# Substitutions in a minibinder against MraZ

The target was the transcriptional regulator MraZ from Gemmatimonadota.

Target sequence: MDDKGRVSLPAAFRKEAGGERFILVQWEKPYLTLFPEDVWSEVQERLLEFRRKEPAAGNYVREITANAVEVSPDKQGRILIPGWLQKSAFLKGTVVLSGVIDRVEIWDPERFQTAIEERAKESQRFRHQIFG

Starting 75-residue minibinder: SNLNEPFKLIGLQFYQKKGGDPKDIYAIMTFISKSGEIYVVRAPAKIADKLAMRGSATLKELREAQEAFEKMANQ

A model of the two together, with the target as the first chain:
Amino acid sequence: MDDKGRVSLPAAFRKEAGGERFILVQWEKPYLTLFPEDVWSEVQERLLEFRRKEPAAGNYVREITANAVEVSPDKQGRILIPGWLQKSAFLKGTVVLSGVIDRVEIWDPERFQTAIEERAKESQRFRHQIFG
Amino acid sequence: SNLNEPFKLIGLQFYQKKGGDPKDIYAIMTFISKSGEIYVVRAPAKIADKLAMRGSATLKELREAQEAFEKMANQ
């Protein structure tokens, strides 16, 4: 991440060439999620449906959508992460971009390592529960 | 006898240092064989992009990616 809060979005995480649009949001703590625009559209439909079924979730849905920011890679393939999102995800310098099926997660490296270790412990626990 | 059998990509992370040269961006890639063998490799970003867009790599390609990373890291 440079001094202005720009990070390179590798080609492997971009759709075909041209001005792709992405939505950057804090979906879960302590990381940011970068959605391709078409994936975000599906997520939004699900959020709106959930709000209809569960009116008490109105504040939750509003908080998520209010913190969502549209970003597009510049000519050098970089996206700008707004300062408040950098702070909420503890992004200080080195960043990790992790591909997760149809989206990208943006992490502080130390927190990413901790999350991997916790996931490994959960996987080991489930294996034990399944196989004894 | 399976040197050309493709390993399937199952994990991909790119690392970018603060104030770092974009040419120093690298990835950690995780691949799995049909028999479940795991191979973890570090690769320069350009090589990682090529392999990731295909979703697979041969053992030779994984070795070449790691060698390219080592050359980059030693400069």

Nothing was measured at the bench; all structures and effects on binding were computed.

## Design 1

Q to T at position 13 with Q to M at position 16 was predicted to bind far worse than the starting parent sequence. On the binder's first strand, Q13 had rested against target V96, S98 and F112, while Q16 hydrogen-bonded to the backbone of target S8. Methionine cannot make that side-chain bond, but the variant could not be placed reliably, so the cause stayed uncertain.

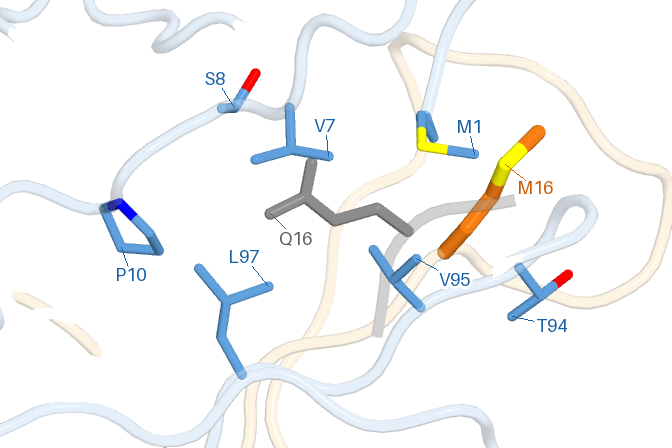
Q to M at position 16, overlaid on the parent pose near target V7, S8 and V95, with the old side chain gray, the new orange and target residues blue. Dashes in these pictures mark polar contacts in a single prediction; the text counts only contacts that most of the models share.

## Design 2

Q to Y at position 13, K to F at 18 and D to E at 49 reduced predicted engagement relative to the parent sequence. Where K18 had touched only target G93, F18 also reached residues including V7, L91 and V95. However, Y13 lost target V96, and E49 lost the bond to target A12. Those losses may have outweighed the added packing.

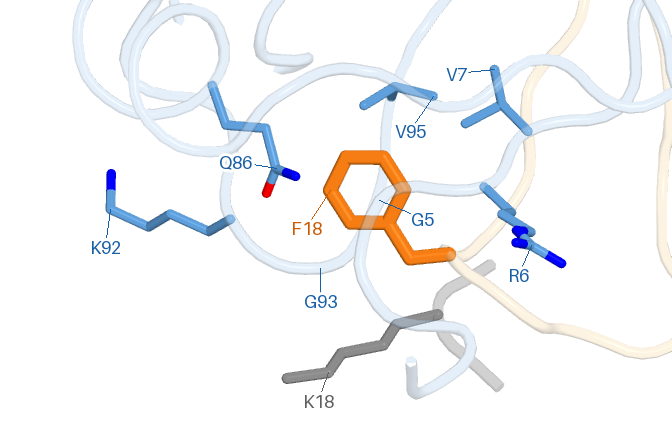
K to F at position 18, with target V7, Q86, G93 and V95.

## Design 3

Modelled binding after Q to L at position 13 and Q to F at 16 was far worse than the parent sequence's. No dependable complex emerged. Replacing both glutamines had again been costly, perhaps because an amide can both pack and hydrogen-bond, though neither position was tested alone.

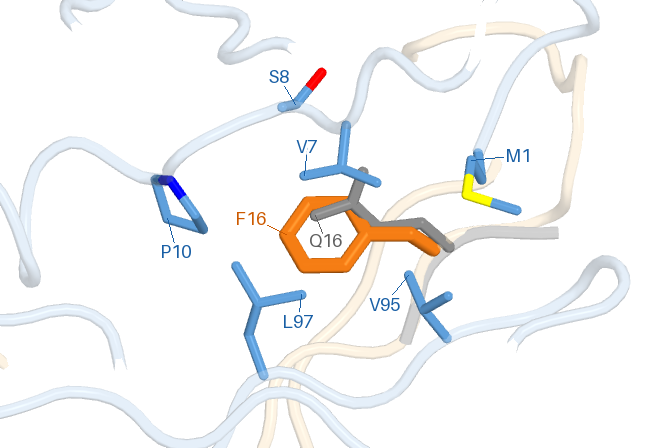
Q to F at position 16, overlaid on the parent pose near target V7, S8 and P10.

## Design 4

With F to V at position 14 and Y to G at 15, the binder was expected to bind far more weakly than the parent sequence. F14 had lain against target P10 and F13, and Y15 against target V96. The variant's placement was unresolved, but removing both rings plausibly cost hydrophobic contact, and glycine may have loosened the strand.

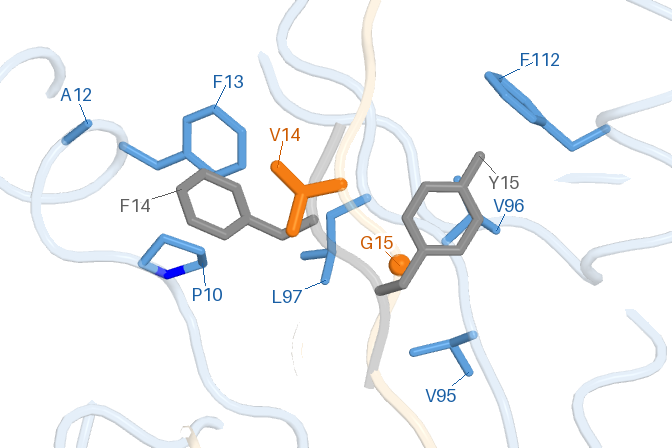
F to V at position 14 and Y to G at 15, with target P10, F13 and V96.

## Design 5

For G to D at position 19 with D to N at 49, the prediction was better binding, and this became the parent sequence. G19 had only grazed target M1. D19 bonded to the backbone of target M1 and D3, despite the latter's like charge, and binder K17 also paired with M1. N49 kept aspartate's bonds to the target backbone at A11 and A12. The new contacts thus lay in the loop, although neither substitution was isolated.

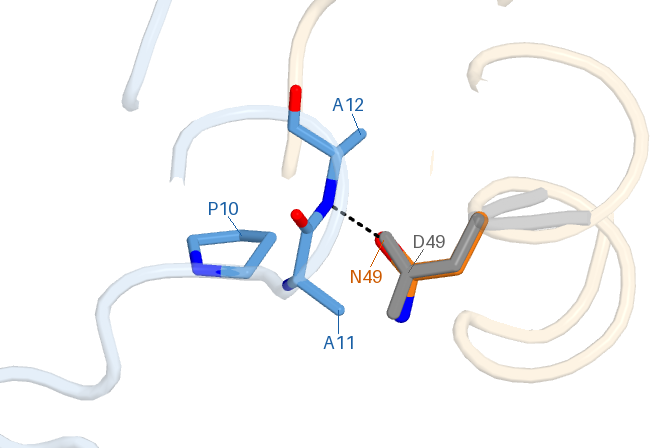
D to N at position 49, with target P10, A11 and A12.

## Design 6

S to G at position 1, Y to I at 15 and K to I at 18 improved computed engagement over the parent sequence, and all three were carried forward. Position 1 made no lasting contact, and I15 only brushed the target strand where tyrosine had packed on V96.

K18 had contacted target G93 and T94; I18 nestled against G5, V7, G93 and V95 and paired backbones with G93. The binder loop traded its bonds to target M1 and D3 for bonds from D19 to target G5 and R6. A branched hydrocarbon probably suited this largely nonpolar patch better than lysine, but the gain belonged to the set.

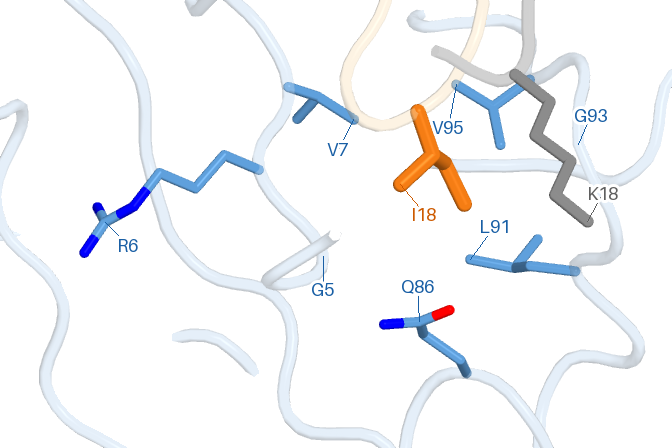
K to I at position 18, with the old binder overlaid on the new pose near target G5, V7, G93 and V95.

## Design 7

Predicted binding after K to D at position 23 and N to D at 49 was on par with the parent sequence, which was retained. Position 23 had no persistent contact either way. D49 bonded to target A11 and A12 just as asparagine had, suggesting that a short polar side chain mattered more than its charge.

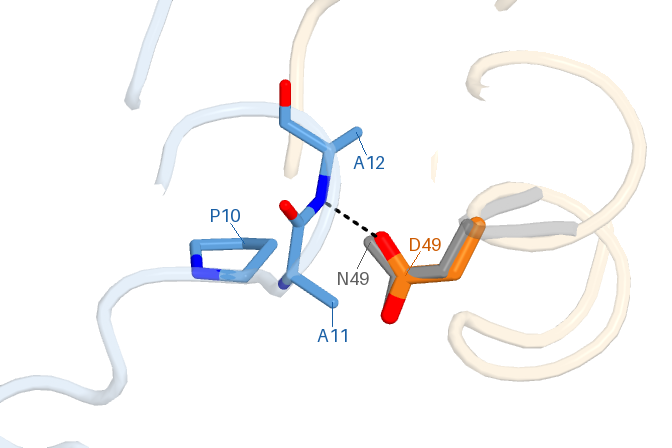
N to D at position 49, with target P10, A11 and A12.

## Design 8

With K to D at position 23 and K to I at 50, the binder was modelled to bind about as strongly as the parent sequence. Neither position engaged the target steadily before or after, and neither substitution was kept.

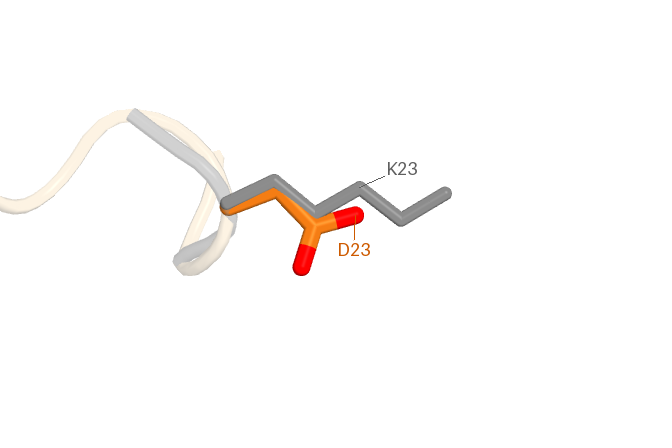
K to D at position 23, with no target residue near enough to draw.

## Design 9

I to Q at position 15 with N to I at 49 was predicted to be worse than the parent sequence. Q15 gained packing against target T94 and V96, but I49 touched only target P10, giving up the bonds to A11 and A12. Isoleucine has no polar group to offer that backbone, a likely source of the decline.

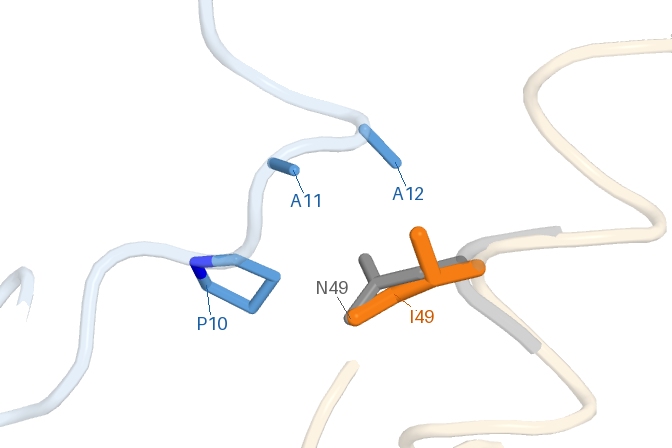
N to I at position 49, with target P10, A11 and A12.

## Design 10

L to P at position 12 and F to I at 14 sharply reduced predicted engagement relative to the parent sequence. L12 and F14 had both leaned on target F13 while pairing backbones with target G99 and L97, respectively. No trustworthy pose was found, but proline lacks an amide hydrogen and may have disrupted this strand pairing.

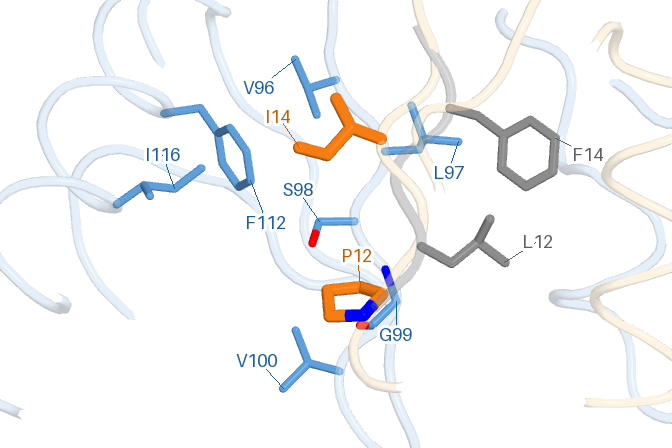
L to P at position 12 and F to I at 14, overlaid on the parent pose near target L97, S98 and G99.

## Design 11

Computed binding after F to Q at position 14, I to V at 15 and D to F at 19 was far worse than the parent sequence's. Q14 gained a bond to target S8 but lost target F13, V15 stayed marginal, and F19 lost target G5. In the binder's helix, N49 released target A11 and A12, and M53 packed there instead. With losses so scattered, no single substitution could be blamed.

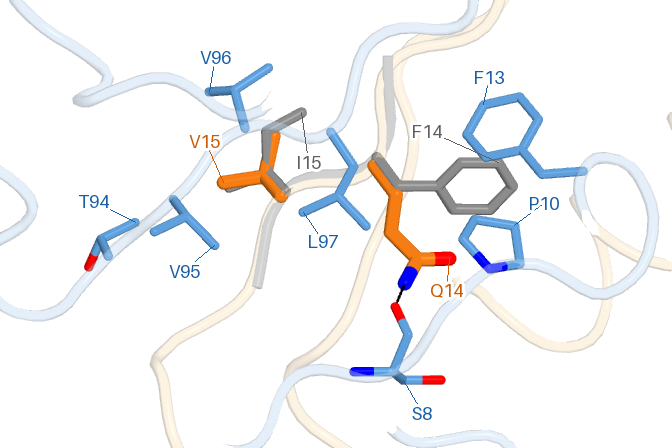
F to Q at position 14 and I to V at 15, with target S8, P10, F13 and V96.

## Design 12

With F to I at position 14 and I to T at 18, the binder was expected to bind far more weakly than the parent sequence. I14 kept phenylalanine's partners. T18 added a bond to target G93 but stopped packing against G93 and V95. Binder D19 and N49 also lost some packing, while M53 gained some. Reduced hydrophobic burial may have contributed, though the contacts hardly explained so large a drop.

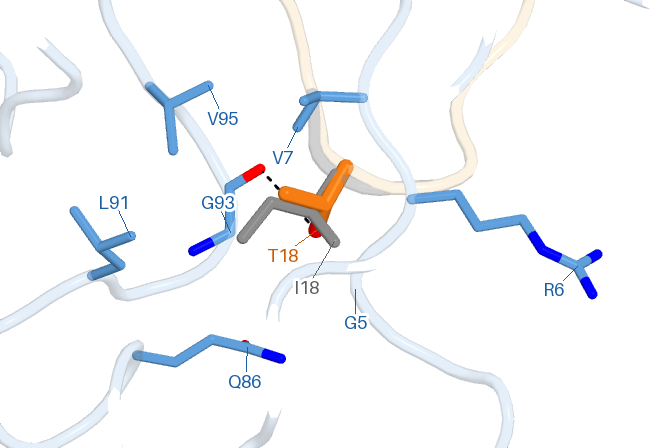
I to T at position 18, with target G5, V7, G93 and V95.

## Design 13

For F to M at position 14, Q to V at 16 and N to D at 49, the prediction was worse binding than the parent sequence. M14 still met target P10 and F13, adding L97, and D49 preserved its hydrogen bonds. V16 kept backbone pairing with target V95 but lost glutamine's bond to target S8, which new packing on L97 may not have repaid.

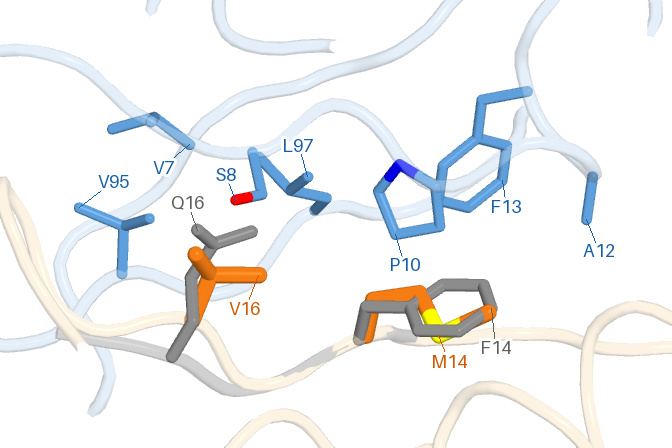
F to M at position 14 and Q to V at 16, with target S8, P10, F13 and L97.

## Design 14

D to P at position 19 and N to W at 49 greatly reduced modelled engagement against the parent sequence. The variant had no credible docked arrangement. Proline could have broken the backbone pairing with target R6, and tryptophan was probably too bulky for asparagine's place beside target A11 and A12.

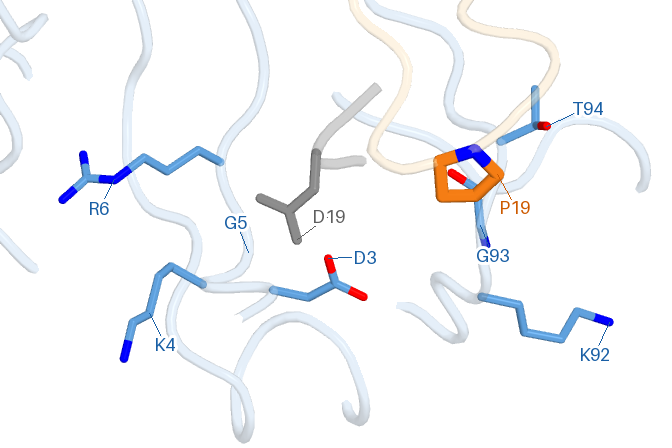
D to P at position 19, overlaid on the parent pose near target D3, K4, G5 and R6.

## Design 15

Predicted binding after F to R at position 14, I to T at 18 and A to M at 52 fell far below the parent sequence's. The new contacts could not be established. Two hydrophobic contact residues had become charged or polar, and A52, which had skimmed target A12, had grown; any of these could have hurt.

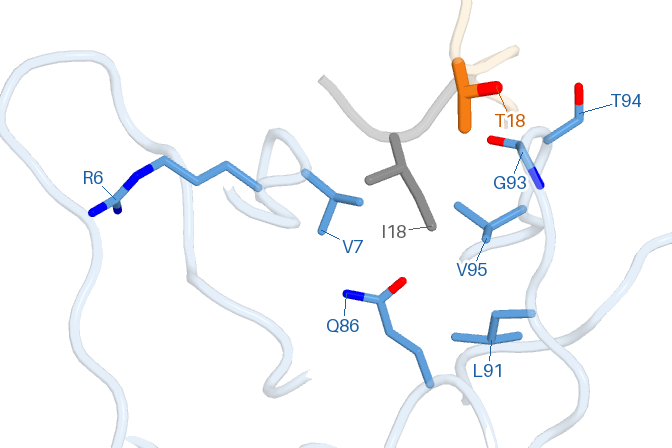
I to T at position 18, overlaid on the parent pose near target V7, G93 and V95.

## Design 16

With D to Y at position 19 and N to W at 49, the binder was computed to bind far more weakly than the parent sequence. Its position on the target was undetermined. Large rings had replaced two short side chains that bonded to target backbone. Tryptophan, shared with design 14, was a suspect but was never tested alone.

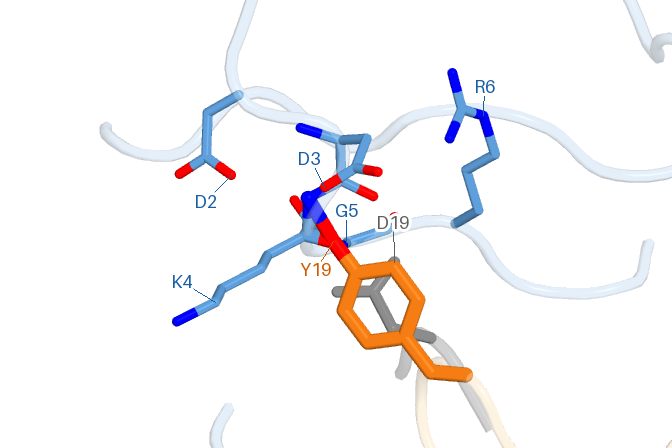
D to Y at position 19, with target D3, K4, G5 and R6.

## The final design and what the target wants

Design 6 was the best overall, with a confidently modelled interface and far better predicted binding than the start. It carried S to G at position 1, Y to I at 15, K to I at 18, G to D at 19 and D to N at 49.

Final sequence: GNLNEPFKLIGLQFIQKIDGDPKDIYAIMTFISKSGEIYVVRAPAKIANKLAMRGSATLKELREAQEAFEKMANQ

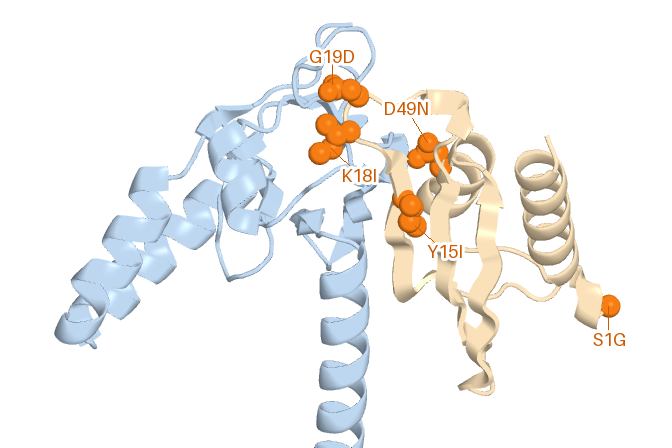
The final complex, with the target pale blue, the binder pale orange and side chains that differ from the start as orange spheres.

The predictions favored a binder strand paired with the target backbone at V95, L97 and G99. Along it, hydrophobic L12 and F14 covered target F13, while Q13 and Q16 hydrogen-bonded to target S98 and S8, respectively. Beyond the strand, they favored nonpolar I18 against target V7 and V95, and short polar residues facing target backbone: D19 at G5 and R6, and N or D at binder position 49 beside A11 and A12. Binder positions 23 and 50 tolerated the changes tried.

They disfavored designs that replaced F14 or either strand glutamine, put proline or glycine in the strand, placed threonine at 18, or lost the short polar side chains at 19 or 49. Because substitutions always came in groups, each single-position preference remained an inference.